The surface covered by this antibody Fv, on a transporter from Streptomyces (possibly a single domain of it), comprised one face of a helix, the loop and strand that followed it, and a turn flanked by two arginine-bearing strands. All structures and changes in binding were computed, and none was measured at the bench.

Target: MEYPYVEVQARNTDGSRATVTFQFAGGDLPVSEADIVTAVSERLAAVPGVTGVTATRHHVEQTPL

Starting design: VH: EVQLVESGGGLVQPGRSLRLSCTASGFTSPPPLMDWVRQAPGKGLEWVAEIQKFGDTIHTEYAESVKGRFTISRDDSKSIVYLQMNSLRTEDTALYYCTKIGEPASEGESEHDLNVWGKGTTVTVSS VL: DIQMTQSPSSVSASVGDRVTITCRASQSVFFLLNWYQQKPGKAPKLLIYKATNLYSGVPSRFSGSGSGTDFTLTISSLQPEDFASYFCQQGKSFVKTFGGGTKVEME

Folding the sequences together gives this model.
Amino acid sequence: MEYPYVEVQARNTDGSRATVTFQFAGGDLPVSEADIVTAVSERLAAVPGVTGVTATRHHVEQTPL
Amino acid sequence: EVQLVESGGGLVQPGRSLRLSCTASGFTSPPPLMDWVRQAPGKGLEWVAEIQKFGDTIHTEYAESVKGRFTISRDDSKSIVYLQMNSLRTEDTALYYCTKIGEPASEGESEHDLNVWGKGTTVTVSS
Amino acid sequence: DIQMTQSPSSVSASVGDRVTITCRASQSVFFLLNWYQQKPGKAPKLLIYKATNLYSGVPSRFSGSGSGTDFTLTISSLQPEDFASYFCQQGKSFVKTFGGGTKVEME
């Protein structure tokens, strides 16, 4: 997946896991990447047996020397 | 009857190592999610580490206070979860519990629903 | 790390009293918050999972409420066996944290 992207992971008491990866391109609507991450995270947290959800933003940062 | 029994605690000097064992019995298969939680004398609960297994995949997580010093592992052929504690410090002195993470799910009843704790094993790191 | 601030640290109460314990997270944990009871010399017992759900065998006088950062455990009518310490625990992140605990003791 090309940068930047968001990775949301959930784990269940049965040991199973789910991963959602997506790119948020933005736009003019009043909705943020954080809003989408929250919505995805809450939906996964509602799955019976899910005990944890974590989100990571993956990006590349270039620093001039 | 499902049960978790911790062992391997003792008195050790700072800088030394100990390995704790958590033996699971009465389960039809090794529990996927297992944690270590410790409690210093007269203090609250502190989560230490977790091991999660699904198929051949293992995930581990550690509290920042123990990262780099402690290693959680499992041997499913023996139904044992280990906590290898290296470079022990006086602040690691505590009663160490192992626990199986569980909560009810919408699918029928299963062992994954059960939340189980052992009685703990005492680790004392003398100053 | 997500910090969990629990209050009060102790409360003196009598049998029959309504007891309220609060827990505040440094950032949202959604509803992924558990409550545990611990009696002296015993391992903790799960009371409430996902903020509001009673674990199996837990008496209905226990209830949990809240979401996001602010959570409450309520014992509607304290019984003699409820004198114990209570801990909240966030499960939102894979790195778990407990609150500092609340000791409920006889007045």
């Amino acid at each position: 997946m090309e940068y930047p992207y968001v990775e949301v992971q959930a784990r269940n008491t049965d040991g199973s896991r789910a991963t959602v990866t997506f790119q948020f391109a933005g736009g003019d609507l009043p909705v943020s990447e954080a809003d989408i991450v929250t919505a995805v995270s809450e939906r996964l947290a509602a799955v019976p047996g899910v005990t944890g959800v974590t989100a990571t933003r993956h990006h590349v940062e270039q620093t001039p020397l | 009857e499902v049960q978790l029994v911790e062992s391997g605690g003792g008195l050790v000097q700072p800088g030394r190592s100990l390995r704790l064992s958590c033996t699971a019995s009465g389960f039809t298969s090794p529990p996927p999610l297992m944690d270590w939680v410790r409690q210093a004398p007269g203090k609250g609960l502190e989560w230490v580490a977790e091991i999660q297994k699904f198929g051949d995949t293992i995930h581990t997580e550690y509290a920042e206070s123990v990262k780099g010093r402690f290693t959680i592992s499992r041997d499913d052929s023996k139904s044992i979860v280990y906590l290898q504690m290296n470079s022990l410090r006086t602040e690691d002195t505590a009663l160490y519990y192992c626990t199986k993470i569980g909560e009810p799910a919408s699918e029928g009843e299963s062992e994954h629903d059960l939340n189980v704790w052992g009685k703990g094993t005492t680790v004392t790191v003398s100053s | 790390d997500i910090q969990m601030t629990q209050s009060p640290s102790s409360v003196s109460a009598s049998v029959g009293d309504r007891v309220t314990i609060t827990c505040r997270a440094s950032q949202s944990v959604f509803f992924l918050l558990n409550w545990y009871q611990q009696k002296p010399g015993k391992a903790p017992k799960l009371l409430i999972y996902k903020a509001t759900n009673l674990y199996s065998g837990v008496p209905s006088r226990f209830s949990g409420s809240g979401s996001g950062t602010d959570f409450t455990l309520t014992i509607s009518s304290l019984q003699p066996e409820d004198f114990a310490s209570y801990f909240c625990q966030q499960g939102k992140s894979f790195v778990k944290t407990f609150g500092g605990g609340t000791k409920v003791e006889m007045e």

Numbering is sequential along each chain. Antibody residues are marked VH or VL, and unmarked residues belong to the target.

The first variant combined VH Pro32Leu, VH Gln52Thr and VH Glu103Thr. The proline had rested on the target's Asp14 and Gly15, and the glutamate on Thr51. The glutamine had touched Arg11 and hydrogen-bonded to Arg17 and the Gly15 backbone. The mutations were predicted to weaken binding, and the starting design was kept. No reliable binding geometry emerged, so the loss could not be traced to one contact.

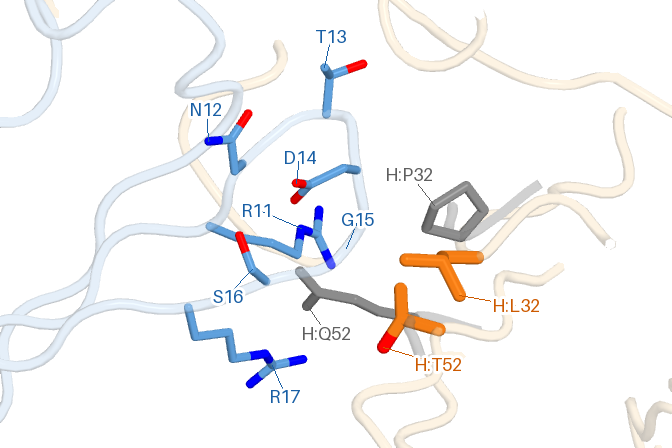
VH Gln52Thr and VH Pro32Leu beside Arg11 through Arg17, with old side chains gray, new ones orange and target residues blue. These views use one predicted model apiece and draw its polar contacts as dashes; the text goes by what most predictions agree on, which may be fewer bonds.

VL Phe94Asp replaced a CDR-L3 ring that lay across Gln9, Arg11, Arg17 and the strand from Gly52 to Thr54. In silico, it raised affinity and was carried forward. The aspartate formed a salt bridge with Arg11, which lost its pairing with VH Glu50, while VL Leu32 gained contact with Thr51 through Val53. The new charge pair and packing probably outweighed the loss of the ring.

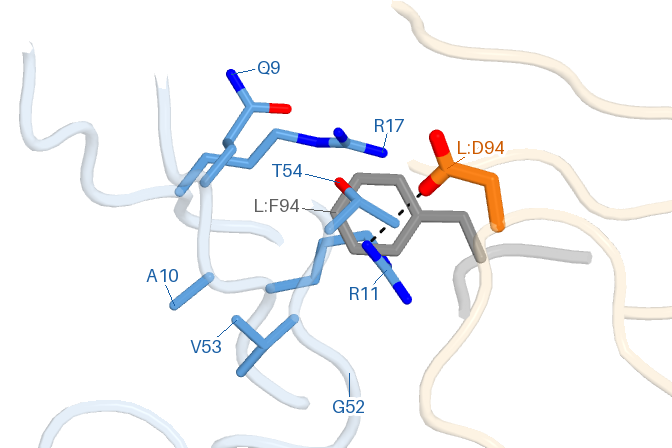
VL Phe94Asp among Gln9, Arg11, Arg17 and Gly52 through Thr54.

Next came VH Leu33Glu, VH Ser106Val and VL Gly91Pro. The leucine had grazed Asn12, Thr13 and Thr51, the serine had no lasting partner, and the glycine backbone had hydrogen-bonded to Arg11. Together, the mutations appeared to disfavor modelled binding. Proline kept that bond, but neither new VH residue engaged the target steadily. VH Gln52 let go of Gly15, and VH Ala105 of Pro48, suggesting an indirect disturbance of the loops.

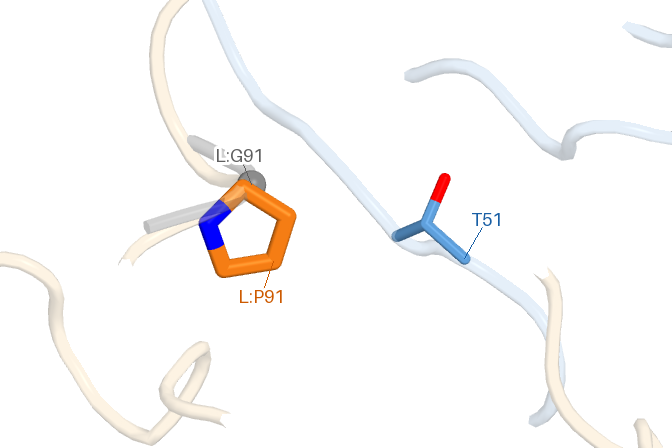
VL Gly91Pro near Thr51.

VL Asp94Gln put a neutral amide in place of the carboxylate paired with Arg11. Its predicted effect was to reduce binding relative to the best design so far. Glutamine still touched Arg11, but the salt bridge disappeared, as did the arginine's hydrogen bond to VL Gly91. Polarity alone apparently could not substitute for charge.

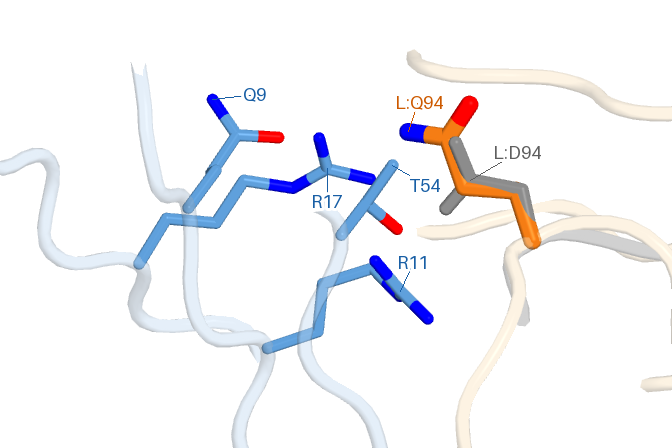
VL Asp94Gln with Gln9, Arg11, Arg17 and Thr54.

Another variant joined VH Ser106Tyr, at a position without steady contact, to VL Leu32Thr and VL Lys50Val. The leucine had covered Ala45 and Thr51 through Val53, and the lysine had hydrogen-bonded to the backbones of Ala45, Val47 and Val50. In the prediction, this binder fell far short of the best design so far and had no dependable placement. Valine cannot donate side-chain hydrogen bonds to the carbonyls at a helix end, a plausible cause that was not tested alone.

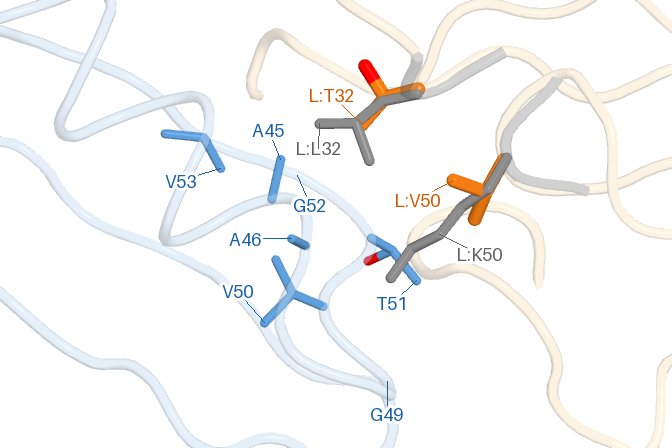
VL Leu32Thr and VL Lys50Val, overlaid on the earlier pose, near Ala45, Ala46 and Gly49 through Val53.

VH Gln52Ser, VL Phe30Tyr and VL Ser93Glu were then combined. The glutamine had bonded to Gly15 and Arg17, the phenylalanine had leaned on Ser41 and Glu42, and the serine backbone had bonded to Arg11. Predicted recognition of the target was better, and all three mutations were retained. Tyrosine reached along the helix to Thr38, VH Ser52 only brushed Arg17, and VL Glu93 preserved the backbone bond. VL Asp94 also added packing against Arg11. Wider coverage of the helix may have helped, although its share was not isolated.

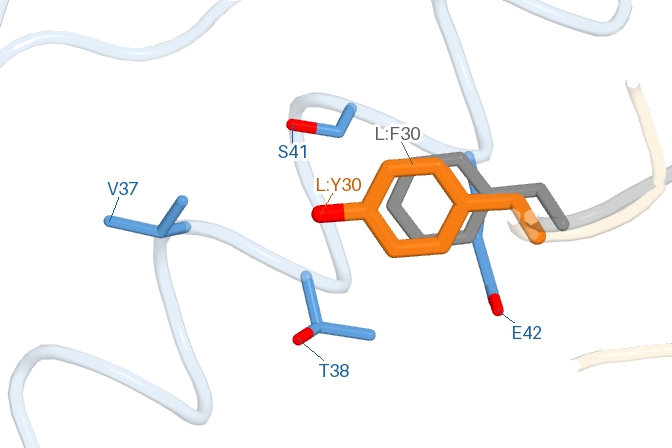
VL Phe30Tyr beside Val37, Thr38, Ser41 and Glu42.

VL Asp94Phe exchanged the salt-bridge partner of Arg11 for the original ring. It was predicted to weaken binding, so aspartate stayed. The ring regained broad packing and VH Glu50 paired with Arg11 again, but the backbone of VL residues 91 to 93 lost its hydrogen bonds to that arginine. In this setting, aspartate seemed to hold Arg11 against CDR-L3.

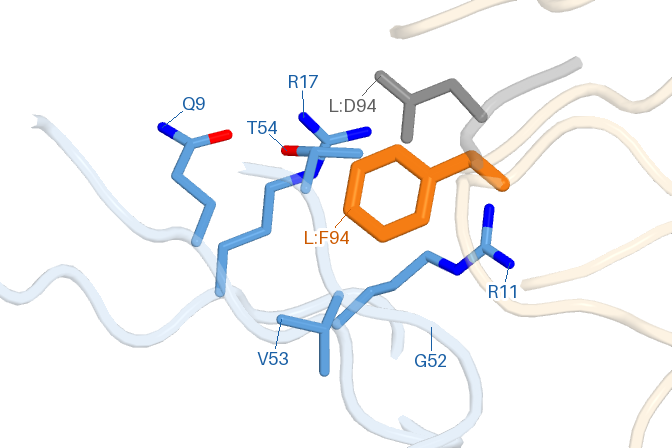
VL Asp94Phe among Arg11, Arg17 and Gly52 through Thr54.

The next variant carried VH Glu103Val, VL Gly91Leu and VL Glu93Asp. The VH glutamate had touched Thr51, and both VL residues had bonded to Arg11 through their backbones. Computed affinity fell. Those bonds nevertheless survived, and the valine contacted Gly49 and Thr51 while its backbone bonded to Thr13. Although VL Asp94 lost some packing against Arg11, the contacts did not clearly explain the decline.

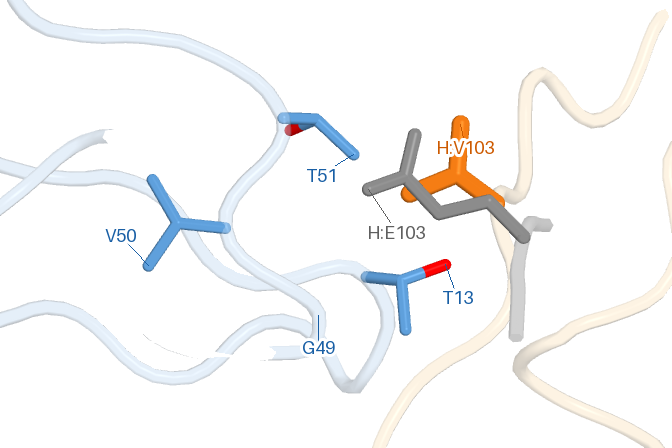
VH Glu103Val with Thr13 and Gly49 through Thr51.

VL Glu93Ser reverted a residue that met Arg11 through its main chain. Taken on its own, it appeared roughly neutral for predicted binding, and glutamate remained in place. The hydrogen bond persisted, as one requiring no side chain might. The earlier gain from three mutations therefore probably came from VH Gln52Ser, VL Phe30Tyr or both.

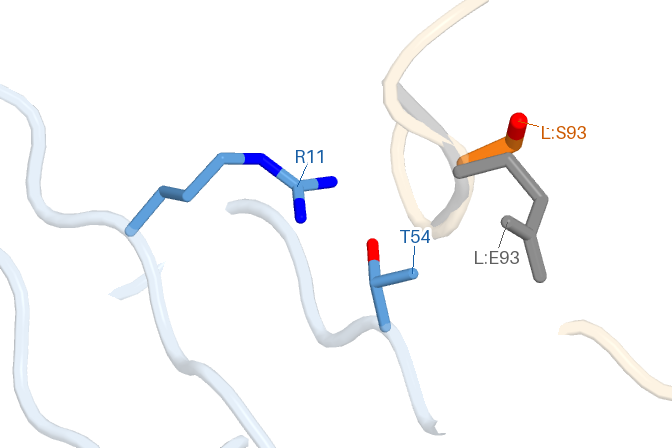
VL Glu93Ser near Arg11 and Thr54.

VH Phe54Asn, VH Glu103Ala and VL Lys50Met altered, respectively, a ring on Gly15 and Ser16, a contact with Thr51, and the amine at the helix end. The modelled effect was a large reduction in binding, with the antibody's position left uncertain. Methionine approximates lysine's length but lacks its hydrogen-bond donor. That could account for the result, as could the loss of VH packing.

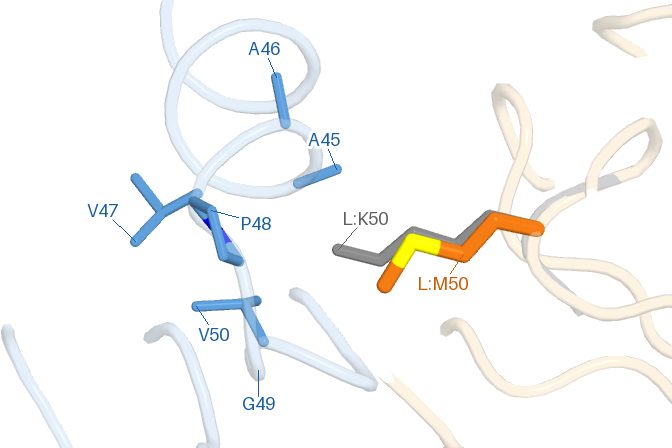
VL Lys50Met, overlaid on the earlier pose, beside Ala45 through Val50.

VL Gly91Phe added a ring where the glycine backbone had bonded to Arg11. This binder was predicted to underperform the best design so far. The ring reached Thr51 and VL Asp94 gained a salt bridge with Arg17, but the backbone bond was lost, along with CDR-H3 contacts to Asp14, Pro48 and Thr51. The ring may have been too bulky to fit without displacing its neighbors.

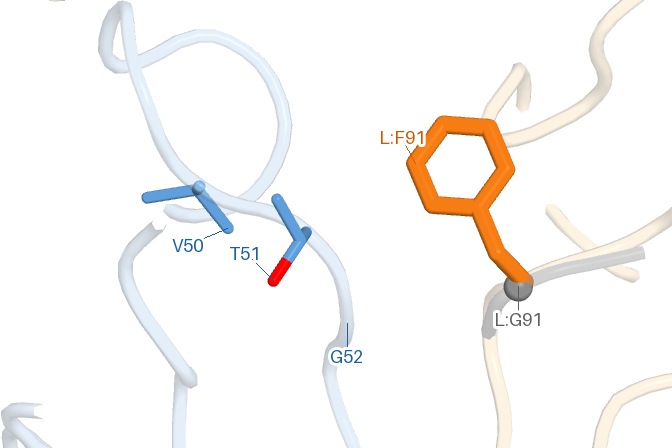
VL Gly91Phe beside Val50, Thr51 and Gly52.

VH Pro32Ile and VL Leu32Gly changed a proline on Asp14 and the leucine spanning Ala45 and Thr51 through Val53. Predicted recognition was far poorer, and no trustworthy complex was obtained. Removing the leucine side chain would be expected to leave a gap between helix and strand, though replacing the proline might also have reshaped CDR-H1.

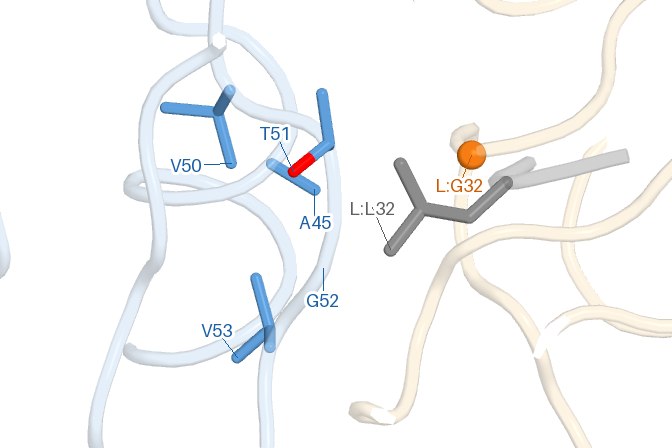
VL Leu32Gly with Ala45 and Val50 through Val53.

VH Leu33Thr, VL Lys50Phe and VL Gly91His replaced residues that had engaged Thr13, the backbone at the helix end, and Arg11, respectively. They were predicted to weaken binding greatly, leaving the contacts unresolved. This was another severe loss accompanying removal of VL Lys50, which implicated its amine, though always alongside other mutations.

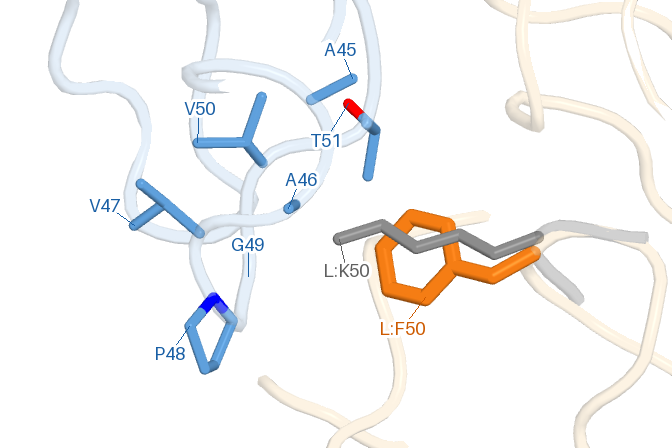
VL Lys50Phe, overlaid on the earlier pose, beside Ala45 through Thr51.

VL Tyr30Ser shortened the side chain lying along Thr38, Ser41 and Glu42. In silico, it lowered affinity. Serine made only glancing contact with Glu42, and a new hydrogen bond from VL Lys92 to the Val53 backbone did not compensate. The helix apparently favored the reach and flat surface of a ring over a hydroxyl alone.

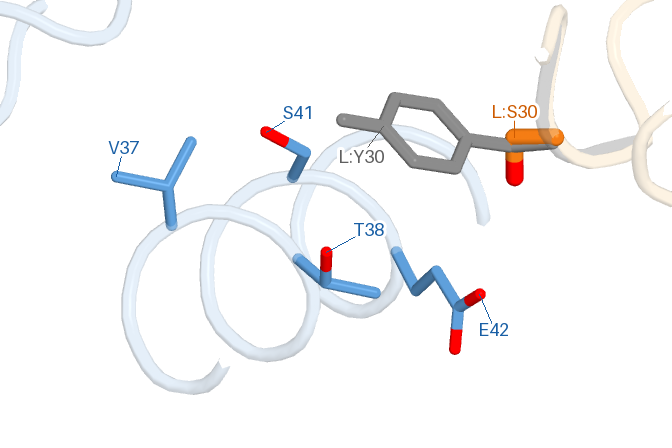
VL Tyr30Ser beside Val37, Thr38, Ser41 and Glu42.

VL Gly91Ile and VL Asp94Phe together changed two partners of Arg11, one bonded through its backbone and the other through a salt bridge. The pair appeared to favor binding in the model and was kept. Isoleucine packed against Thr51 and made a main-chain hydrogen bond with the Gly52 backbone, while phenylalanine covered Arg11, Gly52 and Thr54. VH Phe54 gained contact with both arginines. Because VL Asp94Phe alone had been unfavorable in the same background, the isoleucine accounted for the reversal, perhaps by anchoring CDR-L3 to the strand and making the aspartate dispensable.

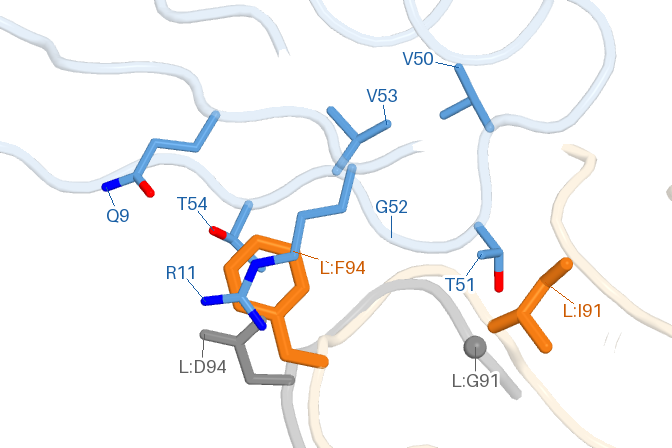
VL Asp94Phe and VL Gly91Ile with Gln9, Arg11 and Val50 through Thr54.

This variant was the best overall, with a confidently modelled interface and predicted binding far better than that of the starting design. It carried VH Gln52Ser, VL Phe30Tyr, VL Gly91Ile and VL Ser93Glu, with VL position 94 back at phenylalanine.

Final design: VH: EVQLVESGGGLVQPGRSLRLSCTASGFTSPPPLMDWVRQAPGKGLEWVAEISKFGDTIHTEYAESVKGRFTISRDDSKSIVYLQMNSLRTEDTALYYCTKIGEPASEGESEHDLNVWGKGTTVTVSS VL: DIQMTQSPSSVSASVGDRVTITCRASQSVYFLLNWYQQKPGKAPKLLIYKATNLYSGVPSRFSGSGSGTDFTLTISSLQPEDFASYFCQQIKEFVKTFGGGTKVEME

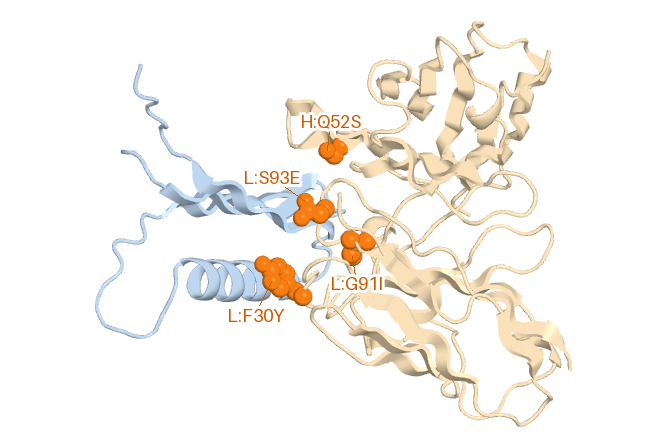
The whole final complex, with the target pale blue, the antibody pale orange and side chains that differ from the start as orange spheres.

Along the target's helix, the predictions favored aromatic cover from VL Tyr30, beside the unvaried VL Phe31. They also supported keeping VL Lys50 to donate hydrogen bonds to the Ala45, Val47 and Val50 backbones, and VL Leu32 as a hydrophobic link between helix and strand, although both inferences rested on combined mutations. At the strand, the preferred design made backbone bonds from VL Ile91 and VL Lys92 to Gly52 and Val53. VL position 94 depended on context: aspartate did best with VL Gly91, but phenylalanine with VL Ile91 did better still. Around Arg11 and Arg17, VH Phe54 supplied aromatic packing, VH His59 a hydrogen bond and VH Glu61 a negative charge, while VL position 93 accepted serine or glutamate.

The predictions argued against serine at VL position 30, glutamine at VL position 94 and phenylalanine at VL position 91, where proline, leucine and histidine also appeared only in poorer combinations. Most strongly, they disfavored combinations that removed the amine of VL Lys50 or shortened VL Leu32.